Substitutions in a nanobody designed against mRNA-decapping enzyme subunit 1

The target was mRNA-decapping enzyme subunit 1 from Schizosaccharomyces pombe: MEDENILRNAVNLQVLKFHYPEIESIIDIASHVAVYQFDVGSQKWLKTSIEGTFFLVKDQRARVGYVILNRNSPENLYLFINHPSNVHLVDRYLIHRTENQHVVGLWMFDPNDMSRIFNIVKESLLR

The starting binder was this nanobody, numbered sequentially along its chain: DVQLVESGGGLVQPGGSLRLSCAASGFTFSTYTMGWFRQAPGKEREFIGAISWSGDTIFYAVSEWGRFTISRDNSKNTLYLQMNSLRPEDTAVYYCAASRRFSLLNREFYGYWGQGTLVTVSS

Modelled complex:
């Protein structure tokens, strides 16, 4: 159990560093997340083609962010979360308002992941 | 040599429209995420939006909703920005940028940049 988690974490980190060498560590994982963006013009959540494993990460500059390794194409998503006030829980979404006022909705297939990751993000940014 | 060359900038009245183009060369355009940025005098460079290499996924900054449309034509190695309902605060130098690192919204990963084209919105 613990040995399997340690090995899985090491493999995951190697995969992440292949794409983003600046990533230092994995803080947490959600096994399946679908990405939505909020379209202000239509006032609707629009599903993107980005869907896959979610990794909460810290880079070599101690910046907190997340990577979604897309299962549908090579086009991943890697975003920084700069402040605790930039994330919210609304219905089934973990909402991330980026510094560019873009609104990302993270739909986590396991709802337990949603609240756990939200709390860890808040904790990671307060340190 | 990688080149991104923006064109289509100029003077336009408020409420008008303008279409910017970004001609790309020196790399395989169809494998790069493309983005549009702008920089107004005295301000930091601002993200406008990004388009995936296939064109299937487009992200826009919330402040540009409904007025701006990003598209690309991989057969012509060209990125486009259609701007409608222009306002004086849209006055800026507009830049296209390219990233191989597959992070549509992360400015840090845009490694190739154009020289910019000036858009002035004034009566």
């Amino acid at each position: 159990m613990e040995d399997e988690n340690i090995l899985r974490n090491a493999v995951n980190l190697q995969v992440l560093k292949f794409h983003y060498p600046e990533i230092e560590s994995i803080i947490d994982i959600a096994s399946h997340v679908a990405v939505y963006q909020f379209d202000v013009g239509s006032q609707k959540w629009l599903k993107t083609s980005i869907e896959g494993t979610f990794f909460l990460v810290k880079d070599q500059r101690a910046r907190v962010g997340y990577v979604i390794l897309n299962r549908n194409s090579p086009e991943n998503l890697y975003l920084f979360i700069n402040h605790p006030s930039n994330v919210h829980l609304v219905d089934r979404y973990l909402i991330h308002r980026t510094e560019n006022q873009h609104v990302v909705g993270l739909w986590m297939f396991d709802p337990n992941d949603m609240s756990r990751i939200f709390n860890i993000v808040k904790e990671s940014l307060l340190r | 040599d990688v080149q991104l060359v923006e064109s289509g900038g100029g003077l336009v009245q408020p409420g008008g429209s303008l279409r910017l183009s970004c001609a790309a060369s020196g790399f395989t355009f169809s494998t790069y995420t493309m983005g549009w940025f702008r920089q107004a005098p005295g301000k930091e460079r601002e993200f406008i939006g990004a388009i995936s290499w296939s064109g299937d996924t487009i992200f826009y900054a919330v402040s540009e909703w409904g007025r701006f449309t990003i598209s690309r034509d991989n057969s012509k190695n060209t990125l486009y920005l259609q701007m409608n309902s222009l306002r004086p605060e849209d006055t800026a130098v507009y830049y296209c940028a390219a990233s191989r690192r597959f992070s549509l919204l992360n400015r840090e990963f845009y490694g190739y940049w154009g020289q910019g084209t000036l858009v002035t919105v004034s009566s």

All structures and outcomes here were predicted by computation, and none was checked by experiment.

In the first step, the substitutions F102->L, R107->E and E108->D, all in the binder's CDR3 loop, were predicted to make it bind the target worse. They removed an aromatic ring and made the loop more negative. Neither version could be placed reliably on the target, so there were no contacts to explain the result. The starting design remained the parent sequence, by which I mean the best design so far.

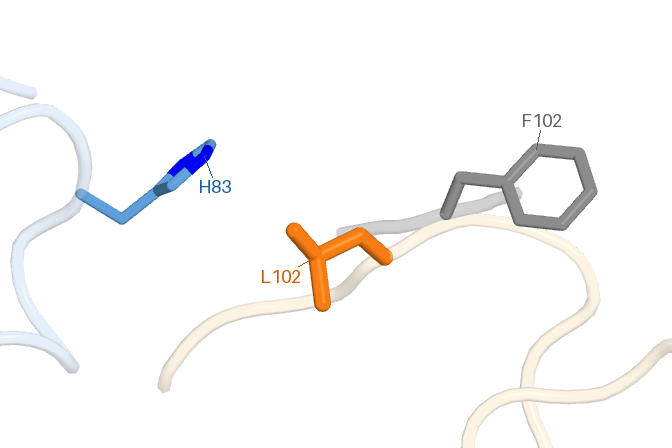
Binder F102->L is shown near target H83, with the old binder laid onto the new pose, the old side chain in gray, the new one in orange and the target in blue. In every panel, a dashed line is a polar contact in that particular model; the discussion ignores those that don't recur across predictions.

With S52->G in CDR2 and R107->N in CDR3, binding was expected to be better. A definite pose now emerged, in which binder N107 hydrogen-bonded to target N100 and G52 just grazed target E75. Glycine may have given CDR2 room to settle, or asparagine may have suited its polar partner, but this step could not separate the two. Both were carried forward.

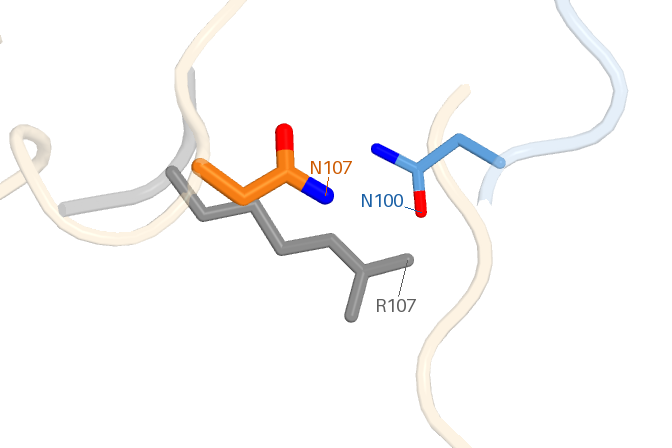
Binder R107->N is shown with target N100.

When the binder acquired L105->I and N107->T in CDR3, the modelled complex was about as stable as before. Isoleucine kept leucine's contacts with target L77 and L79 and also reached H102, while threonine preserved the hydrogen bond to target N100. Similar side chains seemed to be doing similar jobs, and neither substitution was kept.

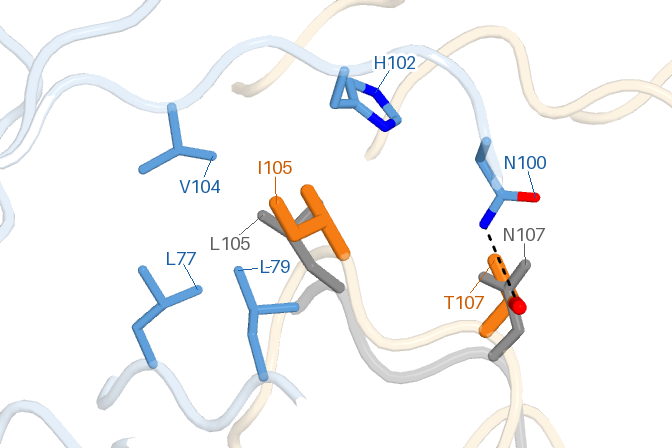
Binder L105->I and N107->T are shown among target L77, L79, N100, H102 and V104.

Next, W53->M in CDR2 and E108->W in CDR3 made predicted binding far worse. Binder W53 had rested on target P74, with a backbone hydrogen bond to E75. Binder E108, although close to the like charge of target E22, had formed a salt bridge with R63 and touched F80. The variant had no dependable pose, perhaps because it gave up that ring or that charge pair, and it was dropped.

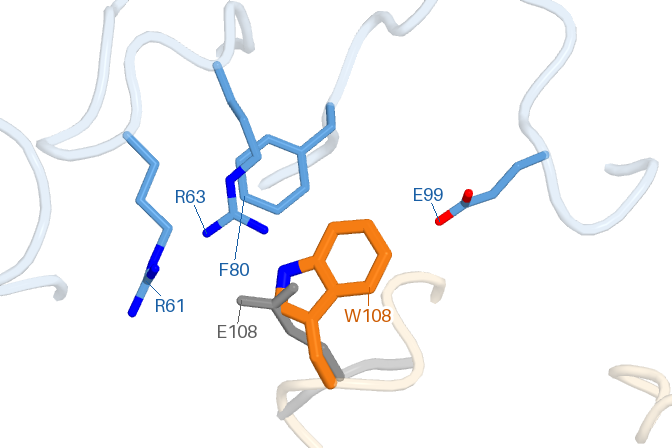
Binder E108->W is shown with target R61, R63, F80 and E99.

With N106->T alone in CDR3, the prediction was for better binding. Like asparagine, threonine hydrogen-bonded to the backbone of target Y78 and lay against F80, so the local contacts did not explain the gain. Farther away, the backbone of binder A61 gained a hydrogen bond to target H102. Possibly the branched threonine steadied the loop and adjusted how the nanobody sat. T106 joined the parent sequence.

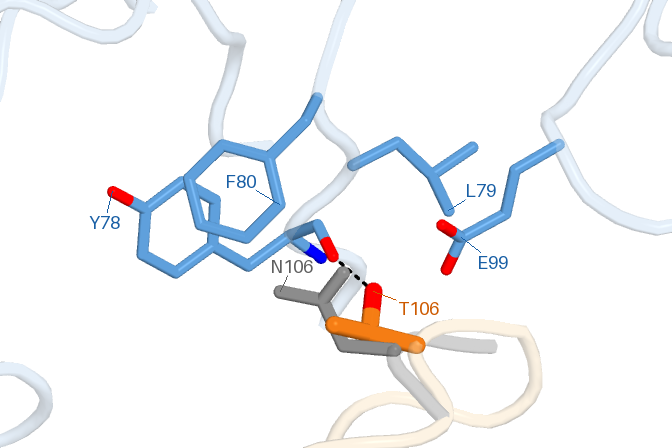
Binder N106->T is shown beside target Y78, L79, F80 and E99.

Once the binder took on F59->N in CDR2 with F102->M and L105->I in CDR3, the complex was predicted to be far less stable. Binder F59 had covered target Q37, T48 and I50, F102 had made a backbone hydrogen bond to target Y20, and L105 had leaned on target L79 and H102. No reliable pose remained. Trading a broad ring for a small amide was a plausible cause, though not isolated here, and the parent sequence stood.

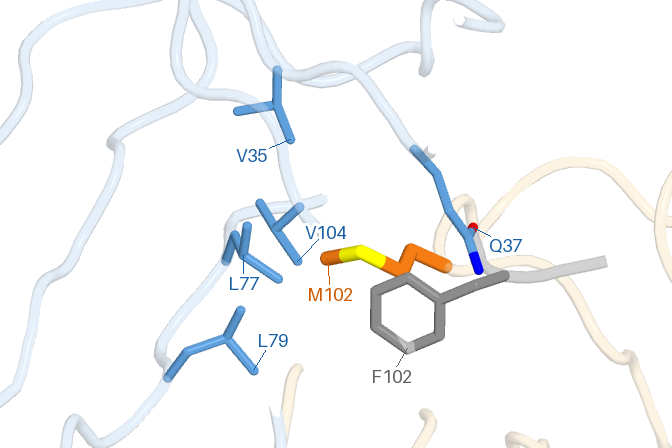
Binder F102->M is shown with target V35, Q37, L77, L79 and V104, the old binder laid onto the new pose.

The combination of G52->S and W53->R in CDR2 with R101->K in CDR3 was predicted to make the nanobody bind far worse. In the parent sequence, G52 had brushed target E75, W53 had lain on target P74 and E75, and R101 had formed a salt bridge with target E22. Lysine kept the positive charge, though with less reach than arginine. The pose became too uncertain to assign blame, and the variant was discarded.

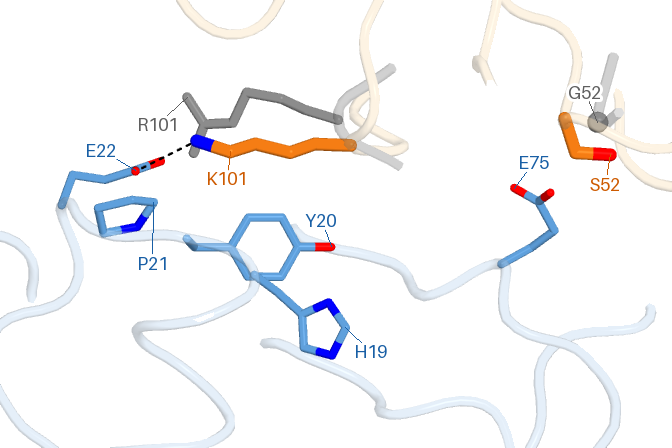
Binder R101->K and G52->S are shown with target H19, Y20, P21, E22 and E75.

With T57->V in CDR2, binding was expected to be comparable. Valine has a methyl group where threonine has a hydroxyl, so it kept the contact with target I50 and lost the hydrogen bond to S49. Framework contacts shifted too, with binder V62 gaining a backbone hydrogen bond to target Q101, which may have offset the loss. The parent sequence retained threonine.

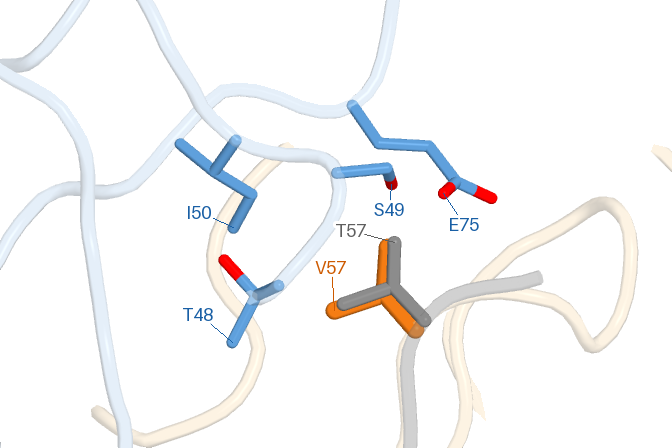
Binder T57->V is shown near target T48, S49, I50 and E75.

Given T57->L in CDR2 and S103->L in CDR3, the computed complex was far less stable. Both substitutions removed a hydroxyl: binder T57 had hydrogen-bonded to target S49, and binder S103 to the backbone of target Y78. The variant found no convincing pose and was dropped. Since valine had managed without the S49 bond, I would suspect leucine's bulk at either position, or the lost bond to Y78.

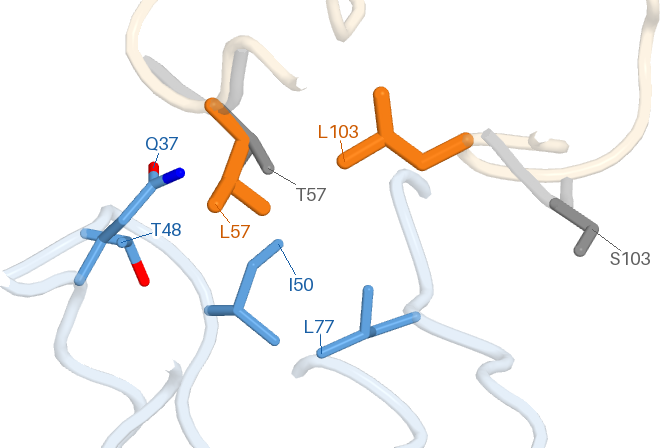
Binder T57->L and S103->L are shown with target Q37, T48, I50 and L77, the old binder laid onto the new pose.

Then G52->T and W53->L in CDR2, with T106->G in CDR3, made predicted binding worse. Binder T52 and L53 both lay against target E75, but tryptophan's contact with P74 was gone. Glycine at 106 gave up the hydrogen bond to target Y78 and the packing on F80, and only skimmed E99 and N100. A looser, less anchored CDR3 may have contributed. None of these substitutions was kept.

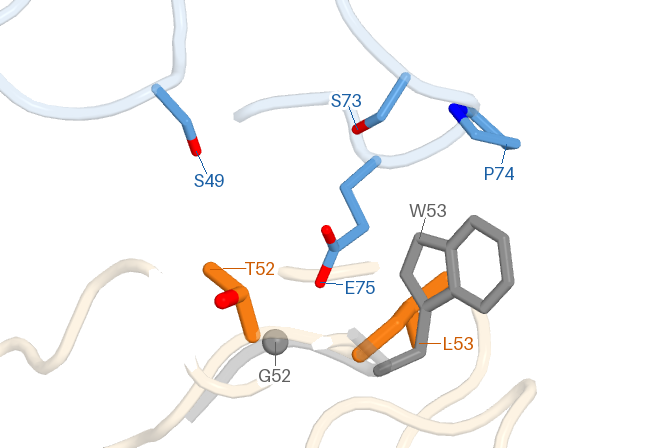
Binder W53->L and G52->T are shown with target S49, S73, P74 and E75.

With W53->Y alone in CDR2, the prediction was for comparable binding. Tyrosine no longer reached target P74, but it preserved the packing and backbone hydrogen bond with E75. That suggested the large tryptophan ring and its P74 contact were dispensable. The parent sequence was unchanged.

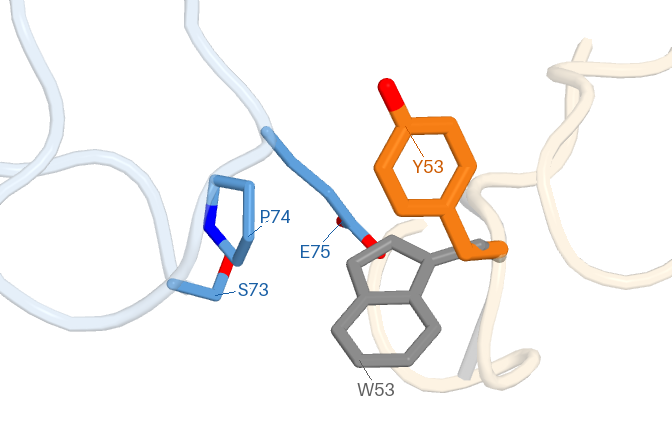
Binder W53->Y is shown beside target S73, P74 and E75.

When the binder acquired I58->H in CDR2, the modelled complex was about as stable as before. Either residue hydrogen-bonded to target Q37 through its own backbone, which probably explained why such different side chains fared alike. Isoleucine stayed.

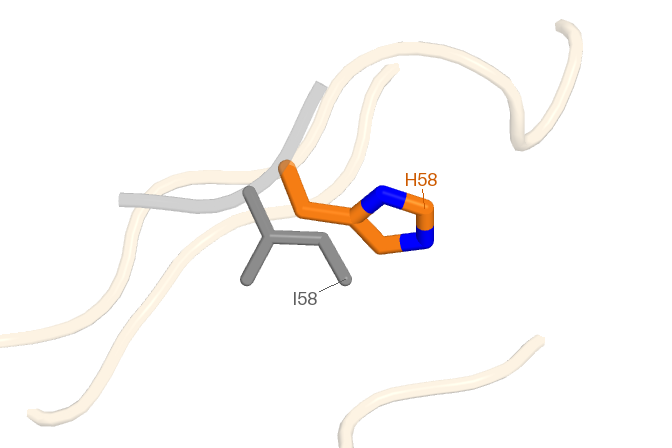
Binder I58->H is shown, with no target residue close enough to be drawn.

Together, G52->R in CDR2 and F109->Y in CDR3 were predicted to make the nanobody bind far worse. Binder G52 had sat at the edge of target E75, and F109 against target Y20 and Y78. The variant could not be placed with confidence and was dropped. Arginine might have been too large despite its complementary charge, although tyrosine's added hydroxyl could also have been responsible.

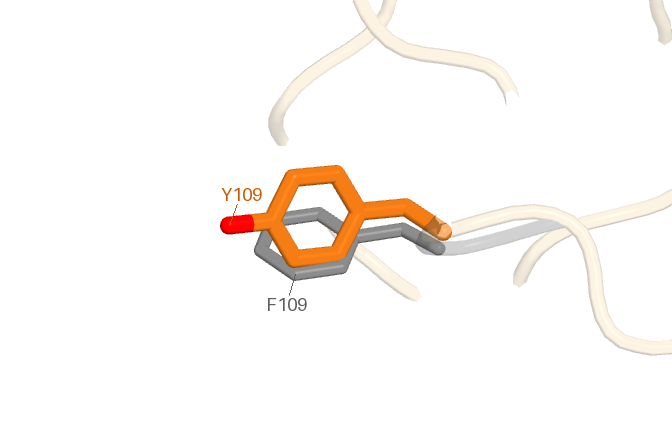
Binder F109->Y is shown with the old binder laid onto the new pose and no target residue near enough to draw.

With W53->R in CDR2 and F102->L and L105->D in CDR3, binding was expected to be better. Binder R53 kept the backbone hydrogen bond to target E75 and added a salt bridge with it. Position 102 exchanged its backbone bond to target Y20 for packing against E75 and L77. Position 105 left target L79 and H102, and its aspartate hydrogen-bonded to the polar T98 and N100. Meanwhile, binder L104 settled onto target L77 and L79, and binder S103 lost its bond to target Y78.

CDR3 thus seemed to have rearranged, keeping the hydrophobic patch covered while gaining polar partners. All three substitutions entered the parent sequence, and none could take the credit alone. Notice that W53->R and F102->L had each appeared earlier in a losing combination.

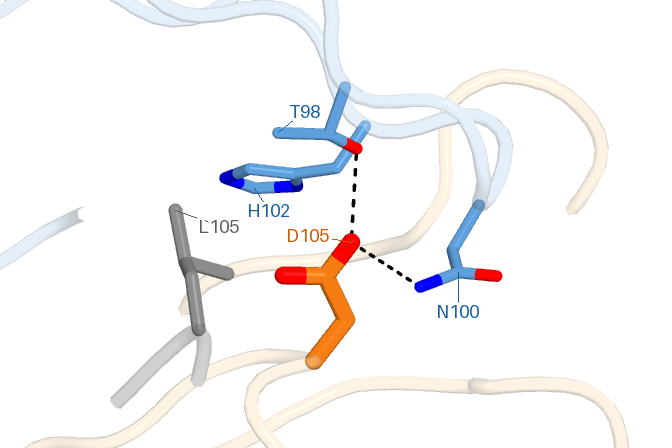
Binder L105->D is shown with target T98, N100 and H102, the old binder laid onto the new pose.

On its own, F59->N in CDR2 made predicted binding far worse. The phenylalanine had spanned target V35, Q37, T48, I50 and H102, and without it the nanobody had no trustworthy pose. A small polar amide presumably could not cover that surface. This time the loss belonged to a single substitution, which supported the earlier suspicion, and F59 stayed.

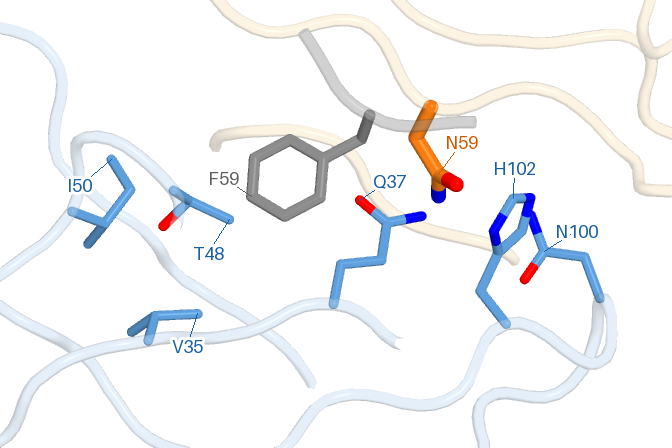
Binder F59->N is shown among target V35, Q37, T48, I50, N100 and H102.

With F59->Y in CDR2 and S103->L in CDR3, binding was expected to be far poorer. Binder F59 had been nestled among target V35, I50 and their neighbours, whereas S103 had only grazed target L79. The pose again became uncertain. There may have been no room for tyrosine's hydroxyl, but S103->L had also been part of an earlier large loss, so either could have been at fault. Neither was kept.

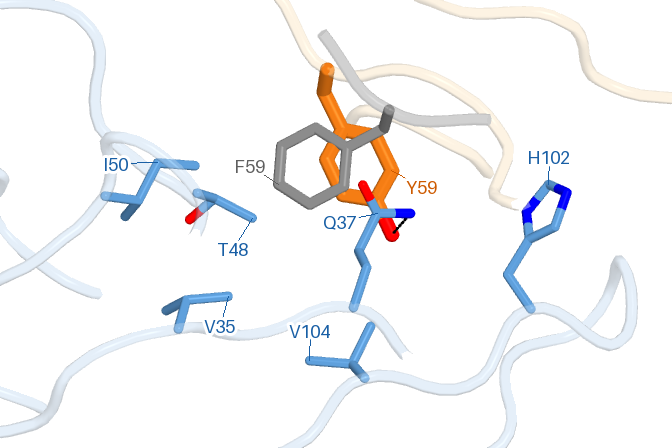
Binder F59->Y is shown among target V35, Q37, T48, I50, H102 and V104.

Once the binder took on T33->V in CDR1 and L102->F in CDR3, the complex was predicted to be far less stable. Position 33 made only glancing contact with target E75 either way. Phenylalanine at 102 still met target E75 but touched I50 in place of L77. Elsewhere, binder I58 and V62 lost their backbone hydrogen bonds to target Q37 and Q101, and binder F59 lost contact with target H102. The larger ring may have shifted the nanobody, though valine's part could not be excluded. The variant was dropped.

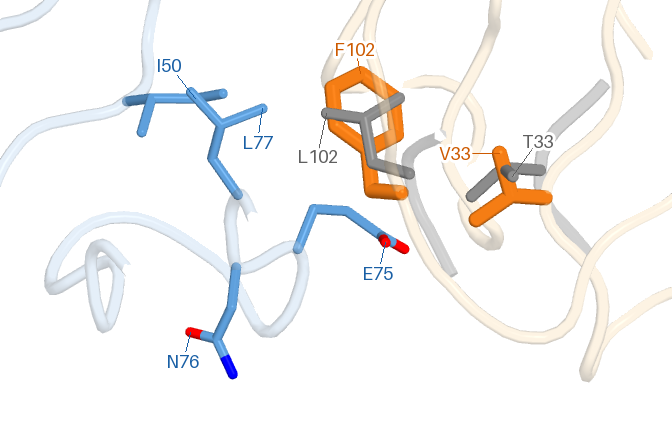
Binder L102->F and T33->V are shown with target I50, E75, N76 and L77.

The best design overall therefore carried S52->G, W53->R, F102->L, L105->D, N106->T and R107->N. It was predicted to bind far better than the start, with moderate confidence in its interface. Its sequence was: DVQLVESGGGLVQPGGSLRLSCAASGFTFSTYTMGWFRQAPGKEREFIGAIGRSGDTIFYAVSEWGRFTISRDNSKNTLYLQMNSLRPEDTAVYYCAASRRLSLDTNEFYGYWGQGTLVTVSS

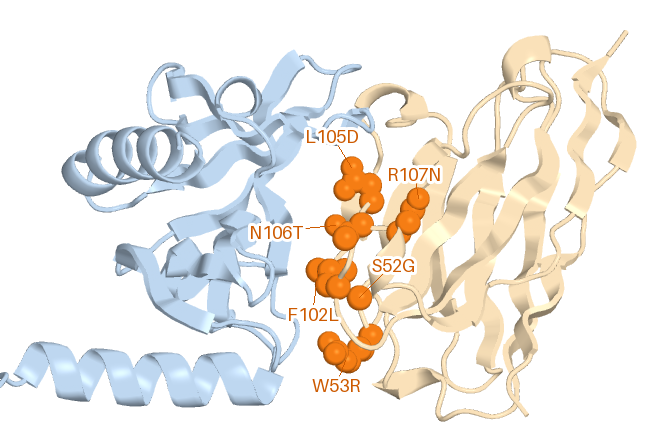
The whole final complex is shown with the target in pale blue, the binder in pale orange and the side chains that differ from the start as orange spheres.

So what did this target want from a binder? Most clearly, the predictions favored phenylalanine at binder position 59, covering the surface around target V35 and I50. Nearby, the backbones of binder I58, Y60 and V62 held target Q37 and Q101, and framework W65 lay against target Q37, D39 and L46. Glycine at 52 and arginine at 53 were favored beside target E75, although both arrived in combinations.

In CDR3, the favored arrangement put leucines at 102 and 104 on the patch formed by target L77 and L79, aspartate at 105 against target T98 and N100, and threonine at 106 on target F80. Complementary charges flanked them, with binder R101 meeting target E22 and binder E108 meeting target R61 and R63.

Valine at 57, histidine at 58 and tyrosine in place of tryptophan at 53 made little predicted difference. The clearest thing to avoid was a small polar residue such as asparagine at 59. More tentatively, since these were only tried alongside other substitutions, the predictions disfavored larger residues than glycine at 52, tyrosine at 59, a return to phenylalanine at 102, leucine at 103, glycine at 106 and tryptophan at 108.